# A minibinder against a PadR family regulator

The binder covered a largely helical surface of a PadR family transcriptional regulator from a Candidatus Bathyarchaeota archaeon. Aromatic and aliphatic side chains filled the middle of that surface, with arginines and a lysine around them.

Target sequence: MSENTHSELRRRFVRSFLDLIVLRMLLDEPLWGYRIMSRMMEAYGIKVGPPVIYPLLESLESEGLLECNEIYEGKRKRKVYNTTPLGVEKIKQFADVLGEFSGSV

Starting binder, 79 residues: DEEEEEEEEEEEEEEIEEKAEKIAKKLAKLFVKLFAEDEDEEDKEEAIEAMTASFYKFFRDIFRFAASQERRARLRRLQ

Predicted structure:
């Protein structure tokens, strides 16, 4: 029961901040969708599958927060995403909002 | 000047860690209240600790990044 509760709470955390988590992660290195999902499992212990991650990536790209490039791994082409300067600005805006909440009380 | 800059970075890191911890604990308590209210008090305390750790790591990383960007921008303006 408590293990199920912890898993649900962690899942809600990830879903609440998913776009920002992805934007921050893709500043460190460009990644493709499967690699992003793998990193989510490693970092947070939560499976975030293709029906969630790929629409998010497309949405962030359409907003200009991510950009997509094609690279080759051997003969395979992969779409790799990285965070843009606009994405950096969004992270900084989030940090400002968080900072305001730390000062309350 | 380099020694003073290192001391400023150490103080900034301490402030970042304190902010991240305070916010992480506040949000963890809120999440448990909103989504796990029916659990035993012992289970709630465990959930708060686990959630605090998750929130702390993420918020600390966000604050570190923002501080790094602000420091670079400030240095450019002084030049």
């Amino acid at each position: 029961m408590s293990e199920n509760t912890h898993s649900e709470l962690r899942r809600r955390f990830v879903r609440s901040f998913l776009d920002l988590i992805v934007l921050r992660m893709l500043l460190d290195e460009p990644l493709w969708g499967y690699r992003i999902m793998s990193r989510m499992m490693e970092a947070y212990g939560i499976k975030v599958g293709p029906p969630v991650i790929y629409p998010l990536l497309e949405s962030l790209e359409s907003e200009g927060l991510l950009e997509c490039n094609e690279i080759y791994e051997g003969k395979r082409k992969r779409k790799v995403y990285n965070t843009t300067p606009l994405g950096v600005e969004k992270i900084k805006q989030f940090a400002d909002v968080l900072g305001e909440f730390s000062g309350s009380v | 000047d380099e020694e003073e800059e290192e001391e400023e970075e150490e103080e900034e890191e301490e402030e970042i860690e304190e902010k991240a911890e305070k916010i992480a604990k506040k949000l963890a308590k809120l999440f448990v209240k909103l989504f796990a209210e029916d659990e035993d008090e012992e289970d709630k305390e465990e959930a708060i600790e686990a959630m605090t750790a998750s929130f702390y790591k993420f918020f600390r990383d966000i604050f570190r990044f923002a501080a790094s960007q602000e420091r670079r921008a400030r240095l450019r303006r002084l030049q």

The binder's first helix touched target L9, R12, F13, L98 and S102. Its second ran from the target's N-terminus, across F13 and F17, to the helix bearing I91, F94 and A95. All structures and binding effects here came from computation, and none was measured. Each mutant was built on, and compared with, the best design so far, called the incumbent.

1. The substitution F55→M, in the binder's second helix, outperformed the starting design in predicted binding. The phenylalanine had lain against target F13 and F17, while methionine kept only F13. Its flexible chain may have fitted more easily beside those rings, though the contacts alone did not explain the gain. This mutant became the incumbent.

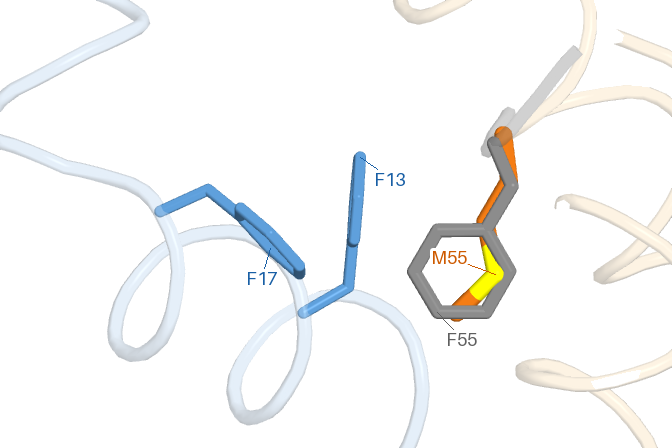
F55→M beside target F13 and F17, with the old side chain in gray, the new one in orange and target residues in blue. Only one of the repeated predictions is pictured each time, with dashes for its possible hydrogen bonds; some don't hold up in repeat predictions, and the text doesn't count them.

2. With D43→E included, the binder was predicted to track the incumbent closely. The aspartate, in the second helix, had touched target M1 and hydrogen-bonded to its backbone. The longer glutamate found no lasting partner, which suggested that this hold on the chain's end was worth little. D43 stayed.

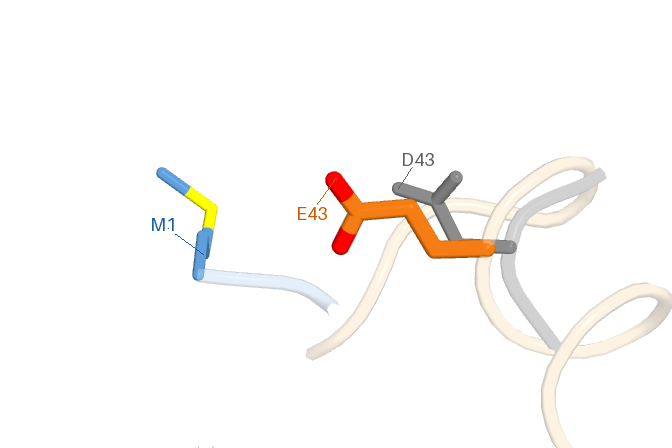
D43→E near target M1.

3. Together, I23→M, V32→I and E39→R greatly weakened the modelled interaction. In the first helix, M23 kept the contacts with target L98, F101 and S102, and I32 reached target L9 more fully. In the loop, R39 still hydrogen-bonded to target T5 and traded a contact with M1 for a salt bridge to E8. These changes neither explained the loss nor singled out a culprit, and all three were discarded.

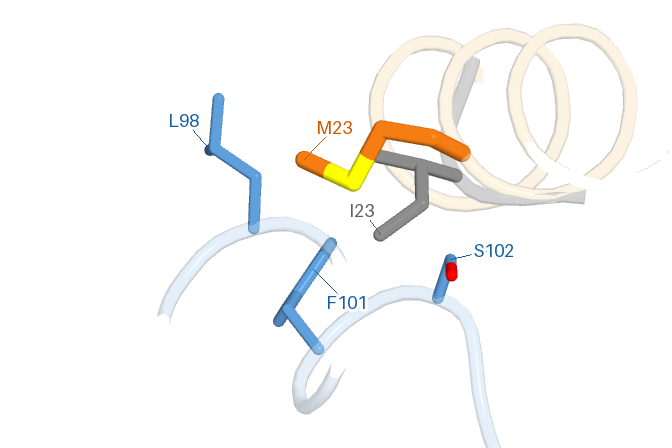
I23→M with target L98, F101 and S102.

4. Judged against the incumbent, F65→L made little difference to predicted binding. Late in the second helix, the ring had spanned target R24, L27, V88 and I91; leucine reached only L27 and I91. Binder E70 also gained a salt bridge to target K92. A smaller hydrophobic residue apparently sufficed at this edge, but F65 was retained.

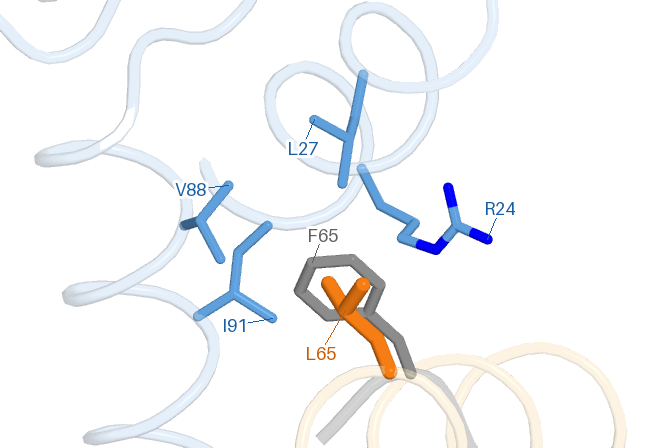
F65→L with target R24, L27, V88 and I91.

5. Predicted affinity after A36→L stood below the incumbent's. This loop alanine had only grazed target T5, whereas leucine pressed against both T5 and L9. Meanwhile binder E39 lost its hydrogen bond to T5, so the added bulk may have displaced its neighbours. Alanine was kept.

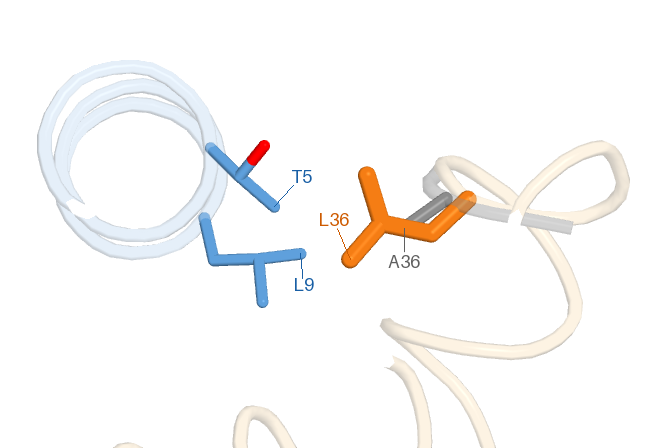
A36→L next to target T5 and L9.

6. The set D43→E, M51→Y and F58→S, all in the second helix, fell far short of the incumbent in predicted binding. No reliable bound structure emerged. Binder M51 had rested on target L9 and R10, and F58 on target F13, F17, L20 and I21. D43→E had been neutral alone, so suspicion fell on the bulky tyrosine, the small polar serine, or both. The set was dropped.

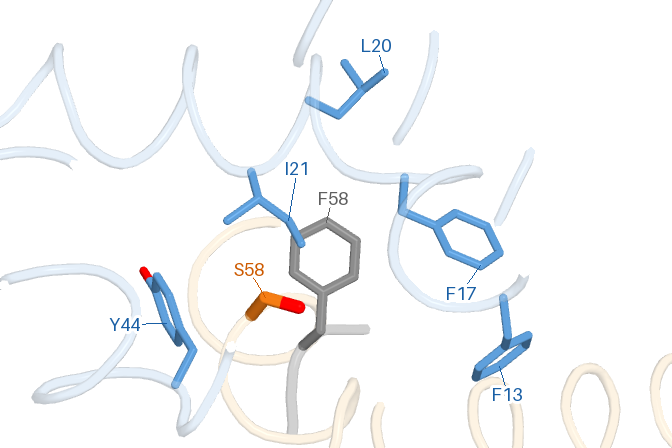
F58→S with target F13, F17, L20, I21 and Y44.

7. With F59→Y in its second helix, the binder was expected to bind far more weakly than the incumbent. Phenylalanine had nestled among target F17, F94 and L98, and tyrosine lost F94. The only chemical difference was a hydroxyl, which probably had neither room nor a hydrogen-bonding partner in this oily patch. F59 remained.

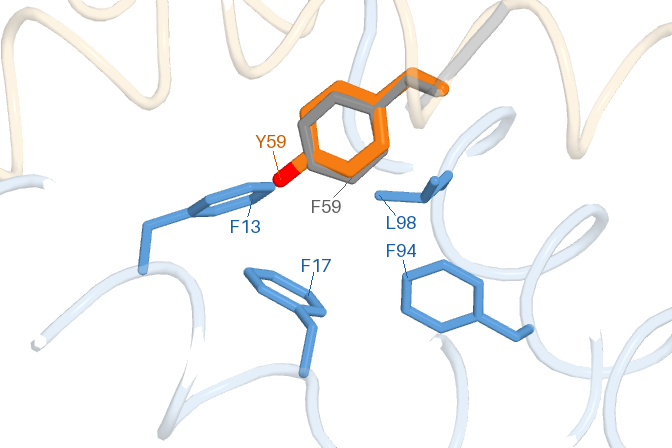
F59→Y among target F13, F17, F94 and L98.

8. Combining L27→A and F31→R in the first helix with the reversion M55→F sharply weakened the predicted interaction, leaving no trustworthy placement of the binder. Binder L27 had touched target F17, F31 had covered target R12 and F13, and M55 had met F13. Lost hydrophobic cover and a positive charge near R12 were plausible causes, as was undoing the earlier gain. None was carried forward.

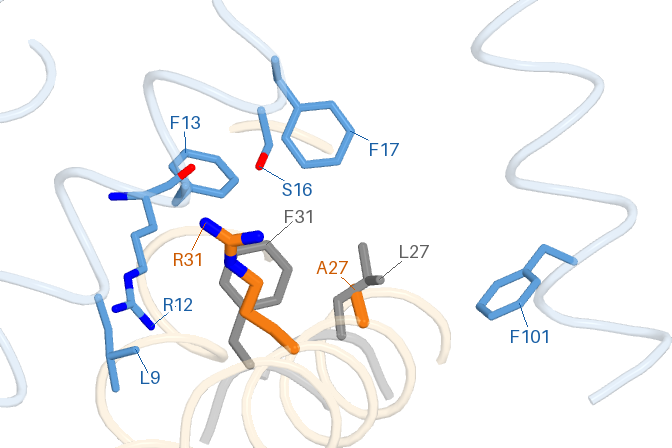
F31→R and L27→A with target L9, R12, F13, S16, F17 and F101.

9. Relative to the incumbent, M51→W greatly diminished modelled binding. Tryptophan kept methionine's contacts with target L9 and R10 and added F13. However, binder F58 slipped off F13, D61 lost its salt bridge to target R24, and I62 left target I91. The large, rigid indole seemed to shift the second helix at the expense of contacts further along, and it was rejected.

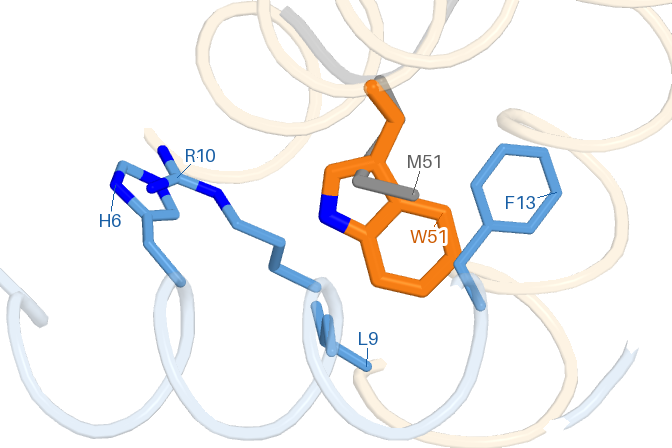
M51→W with target H6, L9, R10 and F13.

10. Computed affinity after F35→L, D43→S and I62→W lay far below the incumbent's, and the complex could not be modelled with confidence. Binder F35 had leaned on target R12, D43 on target M1, and I62 on target R24, I91 and A95. Tryptophan may have overfilled the space at 62, though the smaller residue at 35 could also have mattered. All three were set aside.

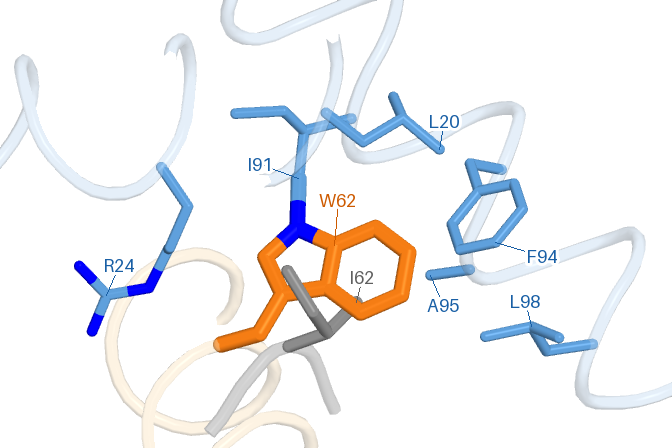
I62→W with target L20, R24, I91, F94, A95 and L98.

11. The first-helix pair K26→I and F35→W beat the incumbent in predicted binding. Lysine had hydrogen-bonded to the backbone of target F101 and S102; isoleucine gave up those bonds, stayed against F101 and reached V105. Tryptophan lay on target R12, as phenylalanine had. A nonpolar partner for the target's tail could have helped, as could a broader ring against arginine. Neither was tested alone, and both entered the new incumbent.

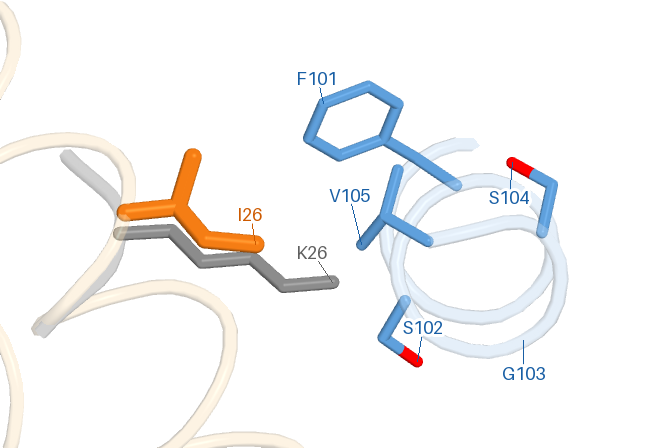
K26→I beside target residues F101 to V105.

12. Carrying L27→I, A47→L and M51→L, the binder was predicted to outbind the incumbent. In the second helix, A47 had scarcely reached the target, but leucine settled onto its T5, H6 and L9. Binder L51 kept target L9 and R10 without F13, and I27 only brushed target F17. Binder S54 also gained a hydrogen bond to target H6. Filling space at 47 was an appealing but unproven explanation, and all three were carried forward.

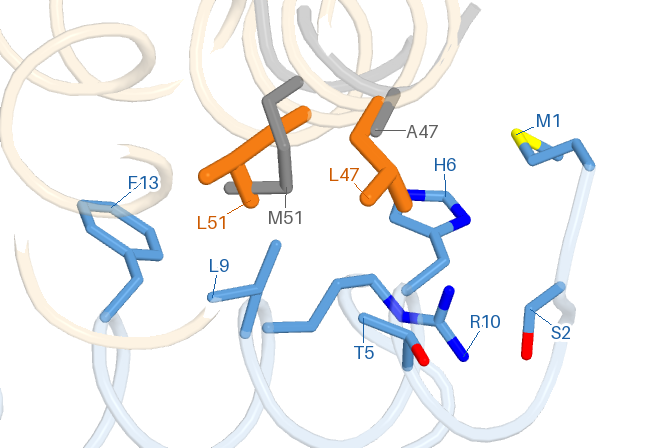
A47→L and M51→L with target M1, S2, T5, H6, L9, R10 and F13.

13. The neighbouring substitutions S54→T and M55→L weakened the computed interaction by a wide margin. Serine had hydrogen-bonded to target H6 and touched R10, whereas threonine met target Y44 instead. Leucine still contacted target F13, but binder F59 lost that ring. Branching at either position may have disturbed a close fit, and neither change was kept.

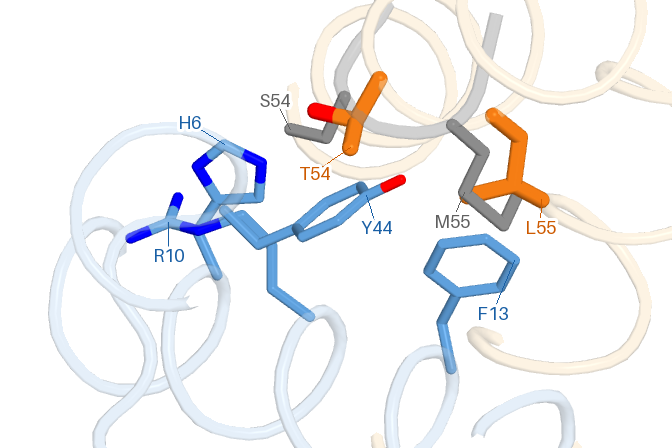
S54→T and M55→L with target H6, R10, F13 and Y44.

14. Measured against the incumbent only in the model, K22→L left binding about the same. This first-helix leucine preserved lysine's contacts with target S102 and V105 but could not hydrogen-bond to the S102 backbone. That bond was probably dispensable, or was offset by nonpolar contact. K22 stayed.

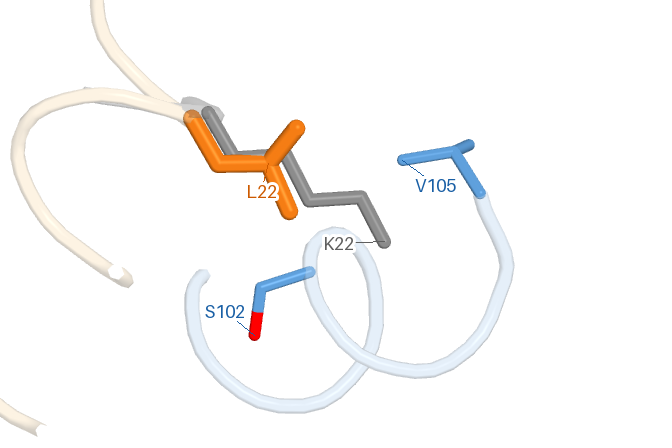
K22→L beside target S102 and V105.

15. Predicted affinity after D43→E and Q69→E was level with the incumbent's. Binder D43 by now had no stable contact, and glutamate hydrogen-bonded to the backbone of target M1 and S2. At the other end of the second helix, E69 touched target K92 as glutamine had, without forming a salt bridge. Water may have competed well for these peripheral groups, and the pair was not adopted.

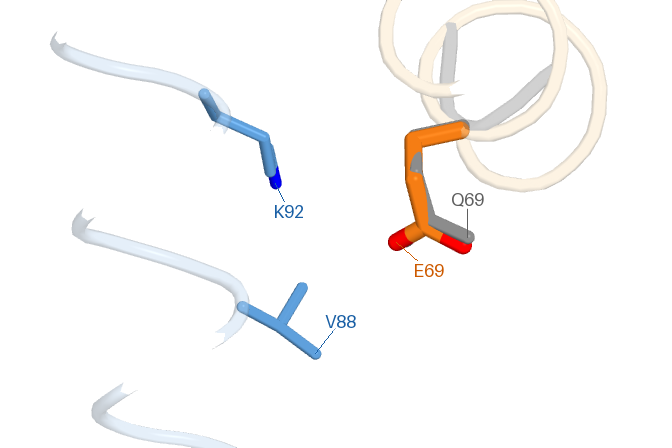
Q69→E near target V88 and K92.

16. The trio I27→V, F31→D and D61→Q badly underperformed the incumbent in the predictions and yielded no dependable bound arrangement. Binder I27 had only skimmed target F17, while F31 had covered target R12 and F13, and D61 had met target R24. As in mutant 8, a charge replaced the ring at 31, perhaps leaving F13 poorly covered, though other substitutions again shared the blame. The incumbent stood.

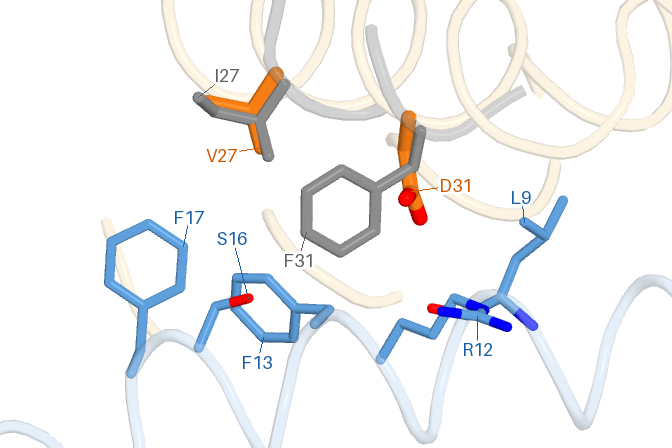
F31→D and I27→V with target L9, R12, F13, S16 and F17.

17. With D43→E and L78→A, the binder was expected to perform much like the incumbent. Unlike the aspartate, E43 hydrogen-bonded to target S2, including its backbone, to no evident benefit. Position 78, near the binder's C-terminus, made no consistent target contact with either side chain. Neither substitution was taken up.

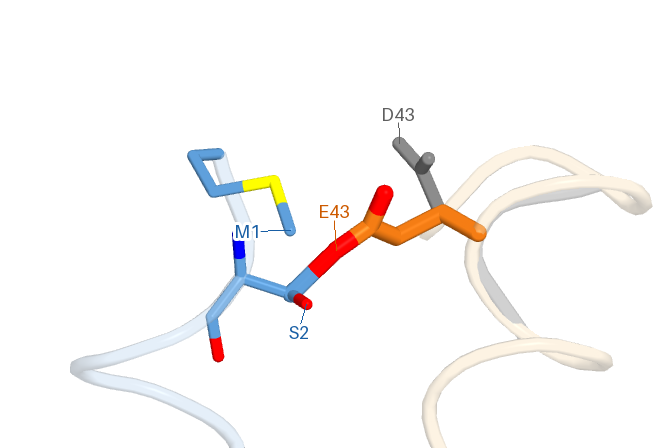
D43→E near target M1 and S2.

18. On its own, F58→V severely weakened the predicted interaction. The ring had joined target F13, F17, L20, I21 and F94; valine kept only I21 and picked up Y44. Binder L47 also lost target T5 and L9. Valine was probably too short to fill the pocket, which also fitted the result of the serine-containing mutant 6. F58 was retained.

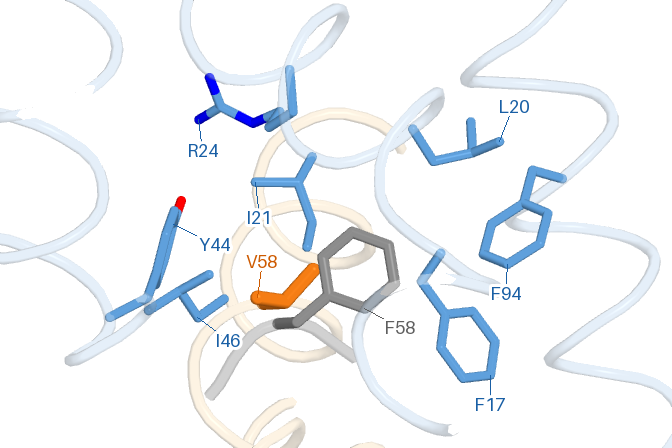
F58→V with target F17, L20, I21, R24, Y44, I46 and F94.

The best design was mutant 12, which carried K26→I, L27→I, F35→W, A47→L, M51→L and F55→M. It was predicted to bind far better than the start, with a confidently modelled interface.

Final binder: DEEEEEEEEEEEEEEIEEKAEKIAKIIAKLFVKLWAEDEDEEDKEELIEALTASMYKFFRDIFRFAASQERRARLRRLQ

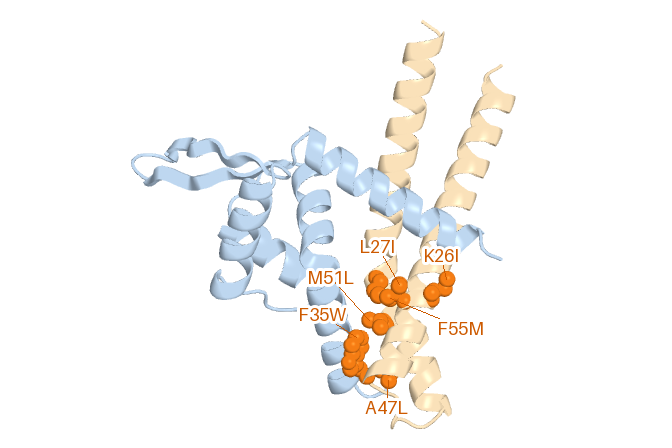
The final complex, with the target in pale blue, the binder in pale orange and side chains that differ from the start as orange spheres.

What the predictions favored for this target was a closely fitted hydrophobic core. The clearest preferences were for phenylalanine at binder 58 and 59, which together covered target F13, F17, L20, I21, F94 and L98, and for methionine over phenylalanine at 55. Binder I23, I62 and F63 extended that core along the target's last helix, and position 65 tolerated leucine or phenylalanine.

With less certainty, since they changed in groups, the predictions favored aromatic rings at binder 31 and 35 against target R12, leucines at 47 and 51 against target L9, serine at 54 beside target H6, and isoleucine at 26 by the target's tail.

They argued against shrinking binder 58, adding a hydroxyl at 59, or placing tryptophan at 51 or leucine at 36, and more tentatively against a charge at 31. Changing peripheral polar contacts at binder 22, 43 and 69 brought no predicted gain.